Biochemist: This site mixes greasy and aromatic side chains with scattered charges. How does a small helical binder cover the former without stranding the latter away from water?

The target is L-2-amino-thiazoline-4-carboxylic acid hydrolase from a Chloroflexota bacterium: MKSYNISPEKRAQMMALLAMAWDGQWFLKVCDAHGWEEATRLNAQVRASFGRIEMRRILRALGKRRADDLGDAARILYTYFQEVLAAGFDADFVMAETRLEITVTRCAALWGAKRAGFERHEQACIACRGLWHAYFEILLPDRPVKAEMREQMGCGAGRCKIVIEKGRVYDDQR

The starting binder has 63 residues: MKVKFSKNEDGYLILARKLYKIKELSEDDNDEVVKEMIKDAKKILKKKNTPAAKEVIKIIDKL

This is the structural model for those sequences.
């Protein structure tokens, strides 16, 4: 039997959609079987684990074992967001020597919830805290970083702001 | 009318986030993936039958 042809672009879009739906269906089934509090806890763990997988895959695609430094890590993550994750996410990366700032101005998941008038959005964003840390655990395994969400649209801010800084444990007072 | 969500209702907000993400990736308003997700979500939300669950149903009906 001969298969129909599906363009690479259509296949990528379909795979992304199906992956997101798979994640959502599992979340729903956990909610139904075990309640929303447990589902929320597990969702945070899944997001962190998947974030590590995402970084391993983009590194492999680039032929790298790790980022060279924080600037390289920022570039790899930006590449992933722009070239692989594309839809539903507008972010600006600002890089200094020891500090990366990521400003998210559009997050499709949260945008719809805010339009609907949800008063408590911060819990929906709590898993993102672990996600940013998980990304940099893989990108910079020998240089621990501190990842912090300084502003969250789920808490009423006009943007999300994530600050990534090199860990001071490895800094030498030279 | 605004509905205040308790801590135990965090999962509704996470579900809304996942559904809007899926909708962003869909090709049209009648995408079967979106429709199936909405169907399953509404089944669970109707079982809860709280004011918050009813508001989330209204919200996801706008997808």
């Amino acid at each position: 039997m001969k298969s129909y042809n599906i363009s690479p672009e259509k296949r990528a879009q379909m795979m992304a959609l199906l992956a997101m739906a798979w994640d959502g269906q599992w979340f729903l089934k956990v909610c139904d079987a075990h309640g929303w509090e447990e589902a929320t806890r597990l969702n945070a763990q899944v997001r962190a684990s998947f974030g590590r997988i995402e970084m391993r895959r983009i590194l492999r695609a680039l032929g790298k074992r790790r980022a060279d430094d924080l600037g390289d890590a920022a570039r790899i993550l930006y590449t992933y967001f722009q070239e692989v994750l594309a839809a539903g996410f507008d972010a600006d990366f600002v890089m200094a020597e020891t500090r990366l700032e990521i400003t998210v101005t559009r997050c499709a998941a949260l945008w719809g919830a805010k339009r609907a008038g949800f008063e408590r959005h911060e819990q929906a964003c709590i898993a993102c805290r672990g996600l940013w840390h998980a990304y940099f655990e893989i990108l910079l395994p020998d240089r621990p970083v501190k990842a912090e969400m300084r502003e969250q649209m789920g808490c009423g801010a006009g943007r999300c702001k994530i600050v990534i800084e090199k860990g001071r444990v490895y800094d030498d007072q030279r | 009318m605004k509905v205040k969500f308790s801590k135990n209702e965090d999962g509704y907000l996470i579900l809304a986030r996942k559904l809007y993400k899926i909708k962003e990736l869909s090709e049209d308003d009648n995408d079967e993936v979106v429709k199936e997700m909405i169907k399953d979500a509404k089944k669970i939300l109707k079982k809860k039958n709280t004011p918050a669950a009813k508001e989330v149903i209204k919200i996801i009906d706008k997808l």

Structural biologist: Every structure and effect on binding here is computed, not measured. I'll label target residues as such; the rest are the binder's.

Biochemist: Is Val33Ile + Lys58Glu + Lys62Ser harmful or helpful?

Structural biologist: Roughly neutral, by prediction, so the start remains our working design. In helix 2, isoleucine meets target Leu17 just as valine does. The two helix 3 positions make no lasting contact before or after.

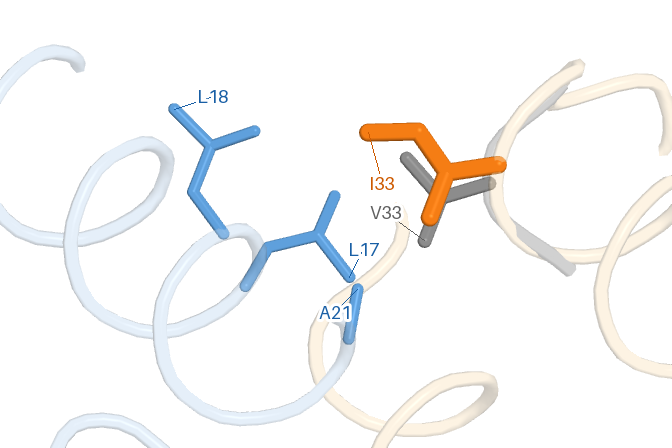
Val33Ile beside target Leu17, Leu18 and Ala21, with the old side chain gray, the new orange and target residues blue. Here and below, any dashes link polar atoms that lie close in one sampled model; the text follows the consensus of the predictions, so the two can differ.

Biochemist: Would you expect Phe5Met + Gly11Trp + Ile44Met to help engagement?

Structural biologist: No, it should hinder it. The mutant has no reliable pose. Originally, Phe5 rests against target Phe118, and Ile44 against target Leu28 and Asp32. Gly11 skims the target, so tryptophan may not fit.

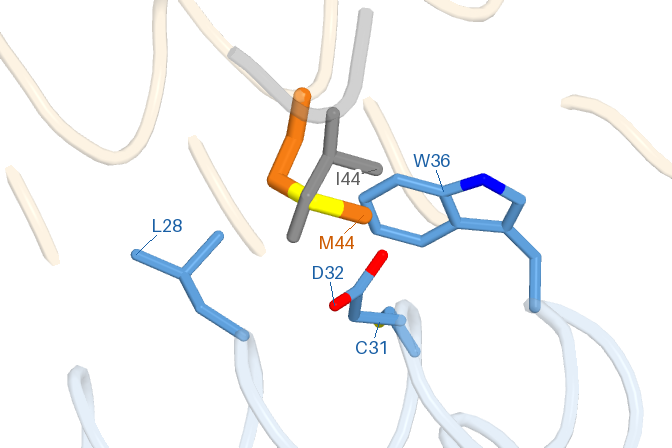
Ile44Met near target Leu28, Cys31, Asp32 and Trp36.

Biochemist: Which binds more tightly, Asn8Leu + Leu13Tyr or the working design?

Structural biologist: The working design, by prediction. Tyr13 in helix 1 reaches target Ala113, His121 and Ala124, but Leu8 finds no partner, and the N-terminal loop loses contact with target Phe118 and Glu119. The larger ring may displace that loop.

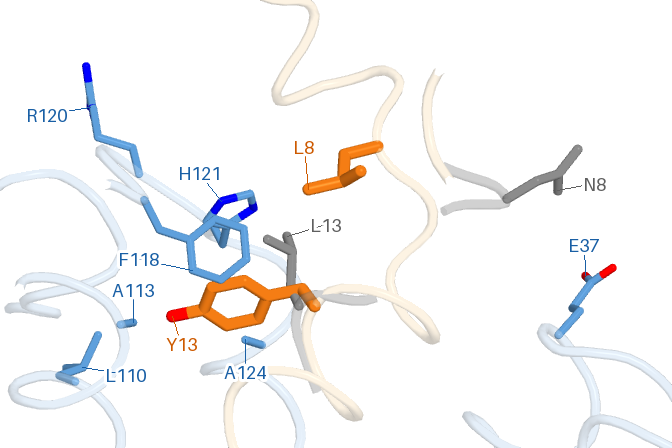
Leu13Tyr and Asn8Leu with target Glu37, Ala113, Phe118 and His121.

Biochemist: Does Glu24Met + Leu25Ile + Glu27Asn harm or help?

Structural biologist: It is predicted to harm, and its placement is uncertain. Methionine cannot keep Glu24's salt bridge to target Arg106, and branched isoleucine may fit poorly where Leu25 meets target Ala16, Leu17 and Met20.

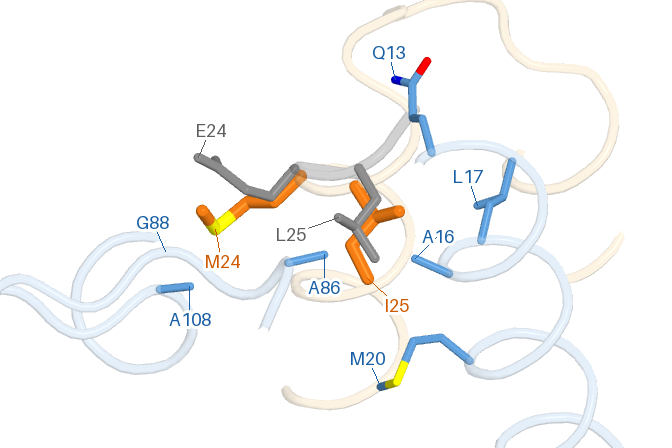
Leu25Ile and Glu24Met near target Ala16, Leu17, Met20 and Ala108.

Biochemist: Should Phe5Val + Lys18Tyr + Glu27Gly improve engagement?

Structural biologist: No, it should hinder it badly, with no trustworthy pose. Lys18 in helix 1 pairs with target Asp23, hydrogen-bonds to target Asn43 and lies against target Phe27. Losing that charge is a plausible cause, though Phe5's ring goes too.

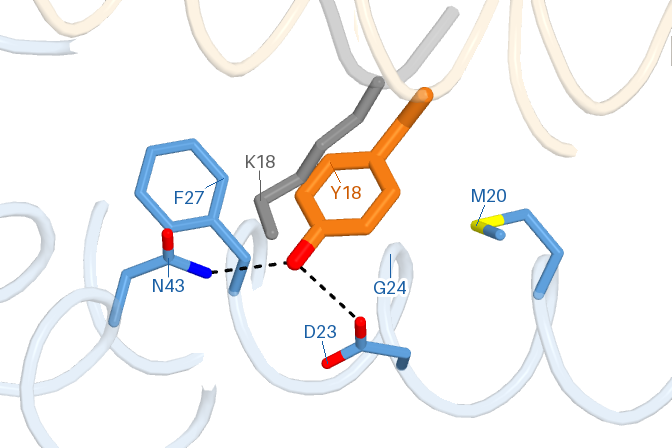
Lys18Tyr near target Asp23, Phe27 and Asn43.

Biochemist: Compare Asp10Ile + Lys21Tyr with the working design: which holds tighter?

Structural biologist: The mutant is predicted to, and becomes the working design. Both mutations are in helix 1. Ile10 keeps contact with target Gln123, while Tyr21 retains target Met20 and adds target Ala108. Uncharged side chains are probably cheaper to bury here, but either could be responsible.

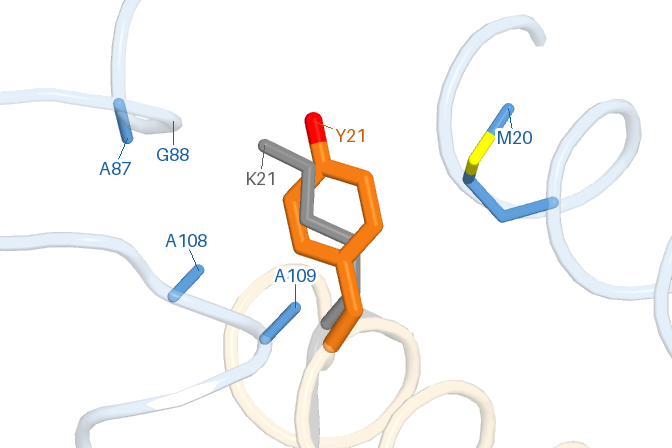
Lys21Tyr near target Met20, Ala87, Gly88 and Ala108.

Biochemist: Is Val33Asp + Met37Asp + Ala41Phe harmful or helpful?

Structural biologist: Very harmful, as modelled, and no dependable pose emerges. This face of helix 2 normally covers target Leu17, Ala21, Gly24, Gln25 and Leu28. Carboxylates probably suit that largely nonpolar surface poorly, and phenylalanine may crowd it.

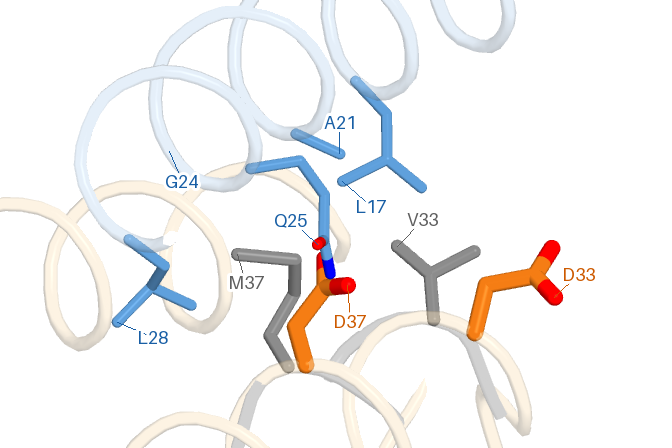
Met37Asp and Val33Asp, laid onto the earlier design's pose, near target Leu17, Ala21 and Gln25.

Biochemist: Would Ile10Met + Val33Ile + Ala41Gly help engagement?

Structural biologist: No, it should hinder it greatly. Met10 adds target Ala124 and Ile33 keeps target Leu17, but Gly41 only grazes target Leu28, which alanine contacts firmly. I suspect glycine, which also destabilizes helices.

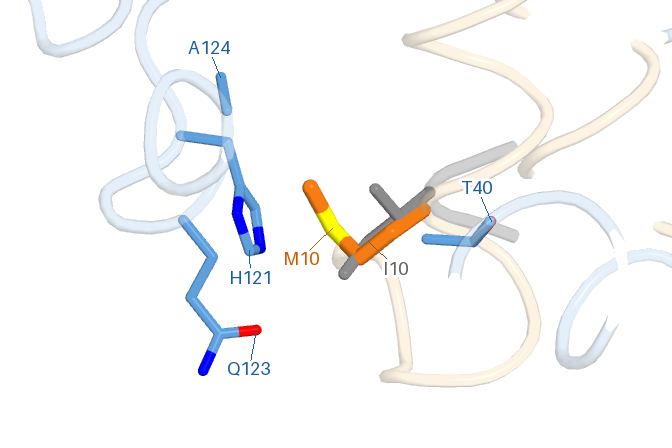
Ile10Met near target Thr40, Gln123 and Ala124.

Biochemist: Which is tighter, Phe5Ile + Asn8His + Met37Ile or the working design?

Structural biologist: The working design, computationally. Ile5 still meets target Phe118, His8 gains target Glu37, and Ile37 trades target Ala21 for target Leu28. Those contacts don't clearly explain the decline.

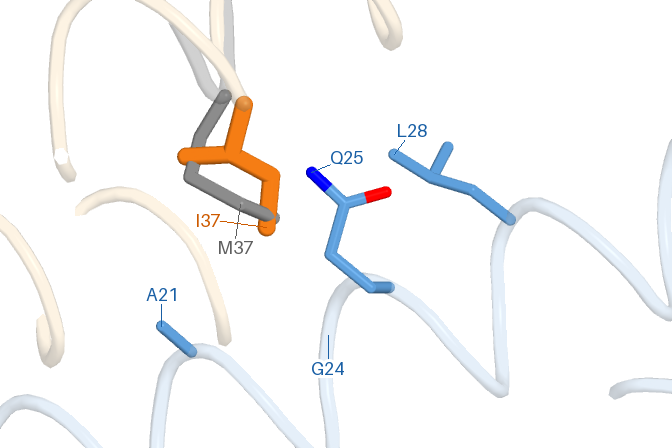
Met37Ile near target Ala21, Gly24, Gln25 and Leu28.

Biochemist: Does Ile10Pro + Ala16Leu + Arg17Gly harm or help?

Structural biologist: It is predicted to help, and we carry it forward. Pro10, near the start of helix 1 where proline is often tolerated, adds target Thr40. Leu16 brushes target Gly112. Gly17 gives up arginine's contacts, including a hydrogen bond to target Ala124's backbone. Perhaps burying that bulky charge costs more than it returns.

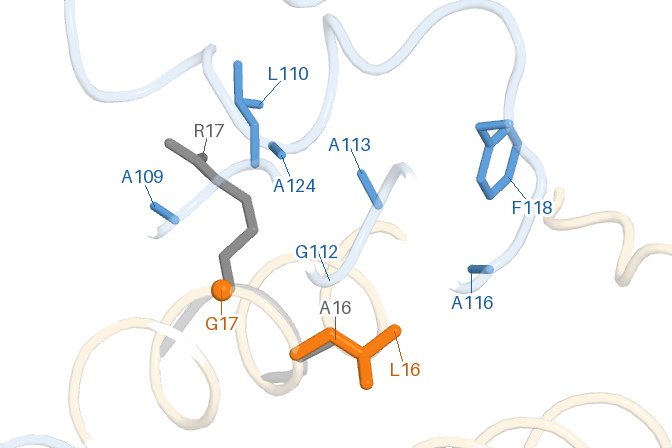
Arg17Gly and Ala16Leu near target Ala109, Leu110, Gly112 and Ala124.

Biochemist: Would you expect Lys35Leu + Glu55Lys + Lys62Ser to help?

Structural biologist: Yes, it should, and this becomes the working design. Lys55 in helix 3 reaches target Ala116, where glutamate has no steady partner. Leu35 stays clear of the target, and Ser62 only skims it. Gly11 also gains a backbone hydrogen bond to target Thr40. No mutation can take sole credit.

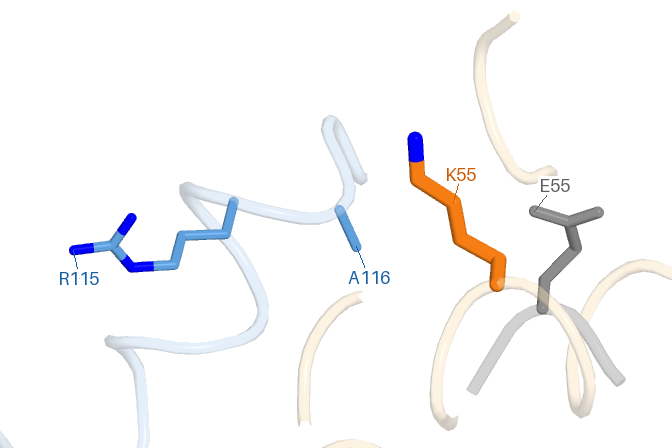
Glu55Lys beside target Arg115 and Ala116.

Biochemist: Which binds better, Val3Ala + Ser62Thr + Leu63Val or the working design?

Structural biologist: The prediction favors the working design. Ala3 lets go of target Phe118, and both Val63 and the unchanged Ile59 lose target Trp111. The shortened ends seem unable to reach these rings.

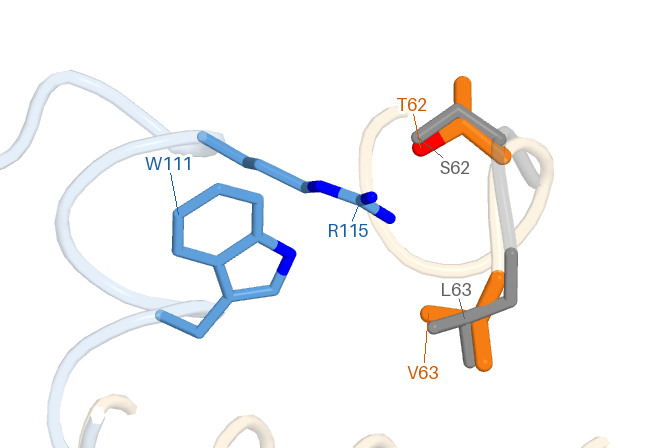
Ser62Thr and Leu63Val near target Trp111 and Arg115.

Biochemist: Is Tyr20Val + Ile44Met + Leu63Ala harmful or helpful?

Structural biologist: Very harmful, by prediction. Val20 and Ala63 still touch target Trp111, and Met44 adds target Cys31. However, the hydrogen bonds from Gly11 to target Thr40 and from Tyr21 to target Ala87's backbone disappear. Smaller side chains may cover the tryptophan less well.

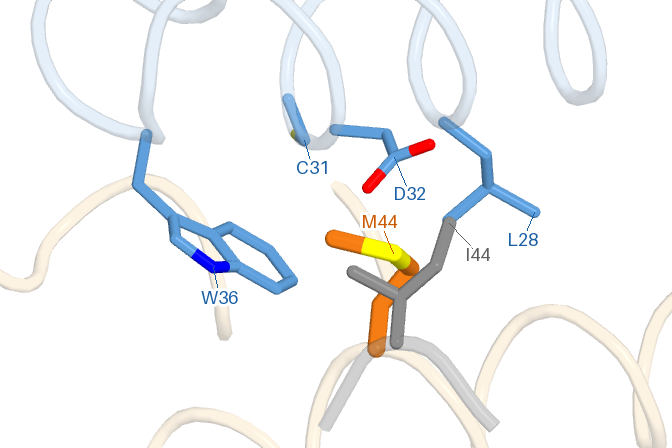
Ile44Met near target Leu28, Cys31, Asp32 and Trp36.

Biochemist: Should Ile22Thr + Ser62Asn + Leu63Phe aid engagement?

Structural biologist: No, it should hinder it. Phe63 keeps target Trp111 and Asn62 has no stable partner. In helix 1, Thr22 loosens isoleucine's hold on target Met20 and Ala21, probably being too small and polar.

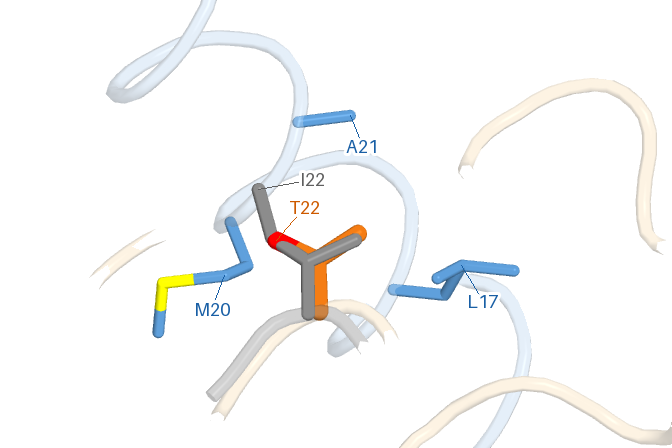
Ile22Thr near target Leu17, Met20 and Ala21.

Biochemist: Which holds tighter, Lys7Tyr + Glu24Val + Met37Arg or the working design?

Structural biologist: The working design, by a wide predicted margin; the mutant cannot be placed reliably. Valine forfeits Glu24's salt bridge to target Arg106 and hydrogen bond to target Gly88's backbone. Arginine may also force a charge into Met37's snug site.

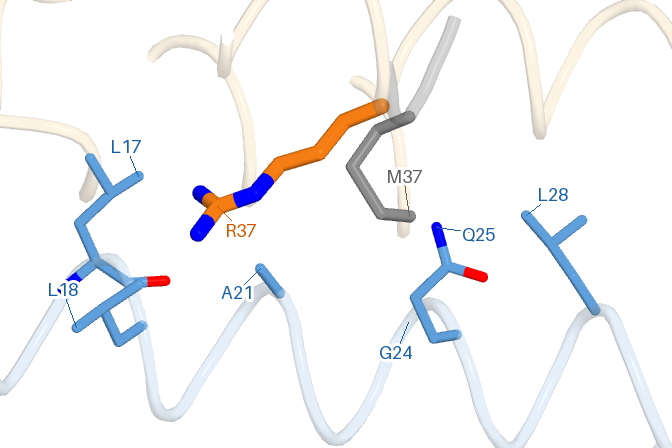
Met37Arg, laid onto the earlier design's pose, near target Ala21, Gly24 and Gln25.

Biochemist: Does Asn8Ser + Gly11Ala + Asp40Glu harm or help?

Structural biologist: Harm is predicted, although Glu40 in helix 2 adds a salt bridge to target Lys29 and Ala11 reaches target Trp36. Ser8 loosens contact with target Glu37, and Met37 loses target Ala21. These mixed changes leave the cause unclear.

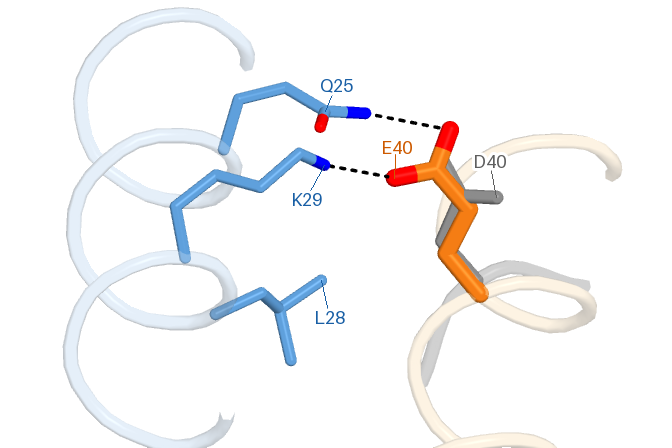
Asp40Glu near target Gln25, Leu28 and Lys29.

Biochemist: Would Val3Ala + Leu45Lys + Lys48Tyr help engagement?

Structural biologist: No, it should hinder it severely. Positions 45 and 48 in helix 2 both leave target Trp36, and position 3 loses target Phe118. Tyr48 hydrogen-bonds to the backbone of target Cys31 and Asp32, apparently too little compensation for the lost aromatic contacts.

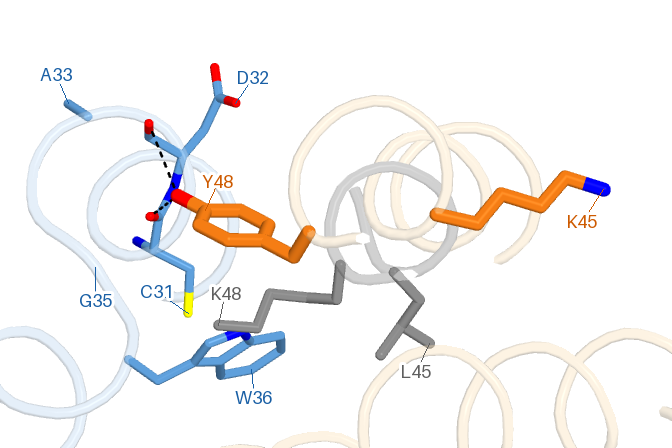
Lys48Tyr and Leu45Lys near target Cys31, Asp32 and Trp36.

Biochemist: Which is tighter, Asn8Ile + Lys55Tyr or the working design?

Structural biologist: Neither; the predictions look equivalent, so the working design stays. Both new side chains reach target Phe118, and Tyr55 hydrogen-bonds to target Ala116's backbone. Ile59 loses target Trp111 and Arg115, which may offset the gains.

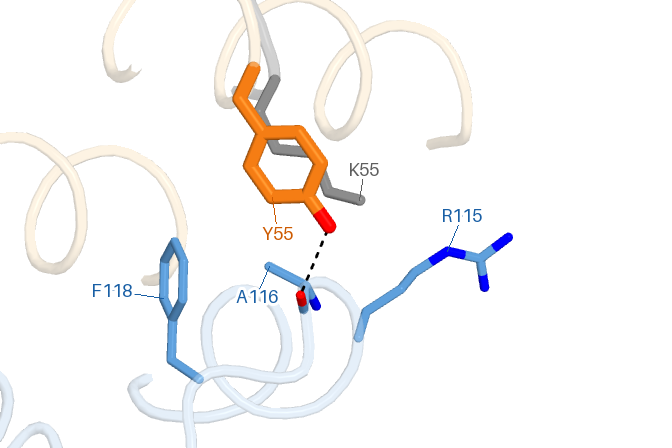
Lys55Tyr near target Arg115, Ala116 and Phe118.

Biochemist: Is Asn8Ser + Leu13Val + Lys47Glu harmful or helpful?

Structural biologist: Harmful, in the model. Val13 keeps target Phe118 but loses target Ala113, His121 and Ala124, and Ser8 leaves target Glu37. In helix 2, Glu47 replaces a salt bridge to target Asp32 with likely repulsion.

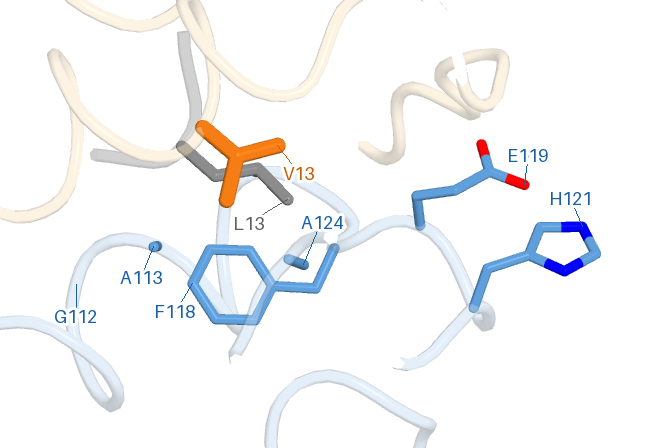
Leu13Val near target Ala113, Phe118, His121 and Ala124.

Biochemist: Which design is best overall?

Structural biologist: The one carrying Asp10Pro + Ala16Leu + Arg17Gly + Lys21Tyr + Lys35Leu + Glu55Lys + Lys62Ser. It is predicted to bind far better than the start, with a confidently modelled interface.

Its sequence is: MKVKFSKNEPGYLILLGKLYYIKELSEDDNDEVVLEMIKDAKKILKKKNTPAAKKVIKIIDSL

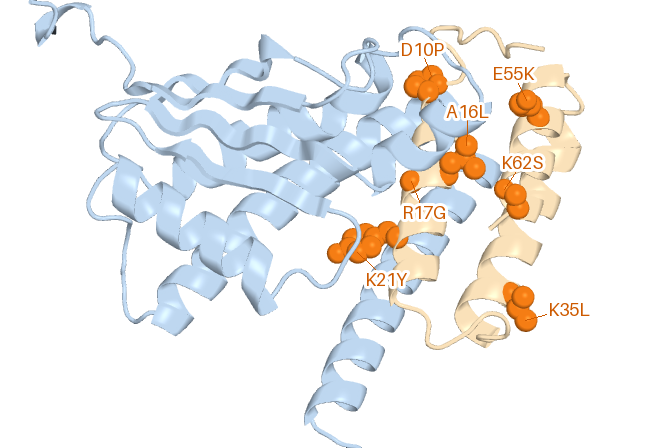
The final complex, with target pale blue, binder pale orange and side chains that differ from the start as orange spheres.

Biochemist: What does this target want from a binder?

Structural biologist: The predictions favor nonpolar cover for its aromatic rings: Val3, Phe5 and Leu13 on target Phe118; Tyr12, Leu15, Ile44 and Leu45 on target Trp36; and Tyr20, Ile59 and Leu63 on target Trp111. Tyr21, Ile22 and Leu25 surround target Met20, while Val33, Met37 and a small Ala41 follow the target helix from Leu17 to Leu28.

They also favor matched charges: Lys18 with target Asp23, Glu24 with target Arg106, and Lys47 with target Asp32. The best design keeps positions 11 and 17 small, and 10 and 21 uncharged.

Since the mutations come in groups, individual preferences remain inferences. Still, the predictions argue against shrinking the hydrophobic anchors, putting charges on helix 2's nonpolar face, or removing those matched charges.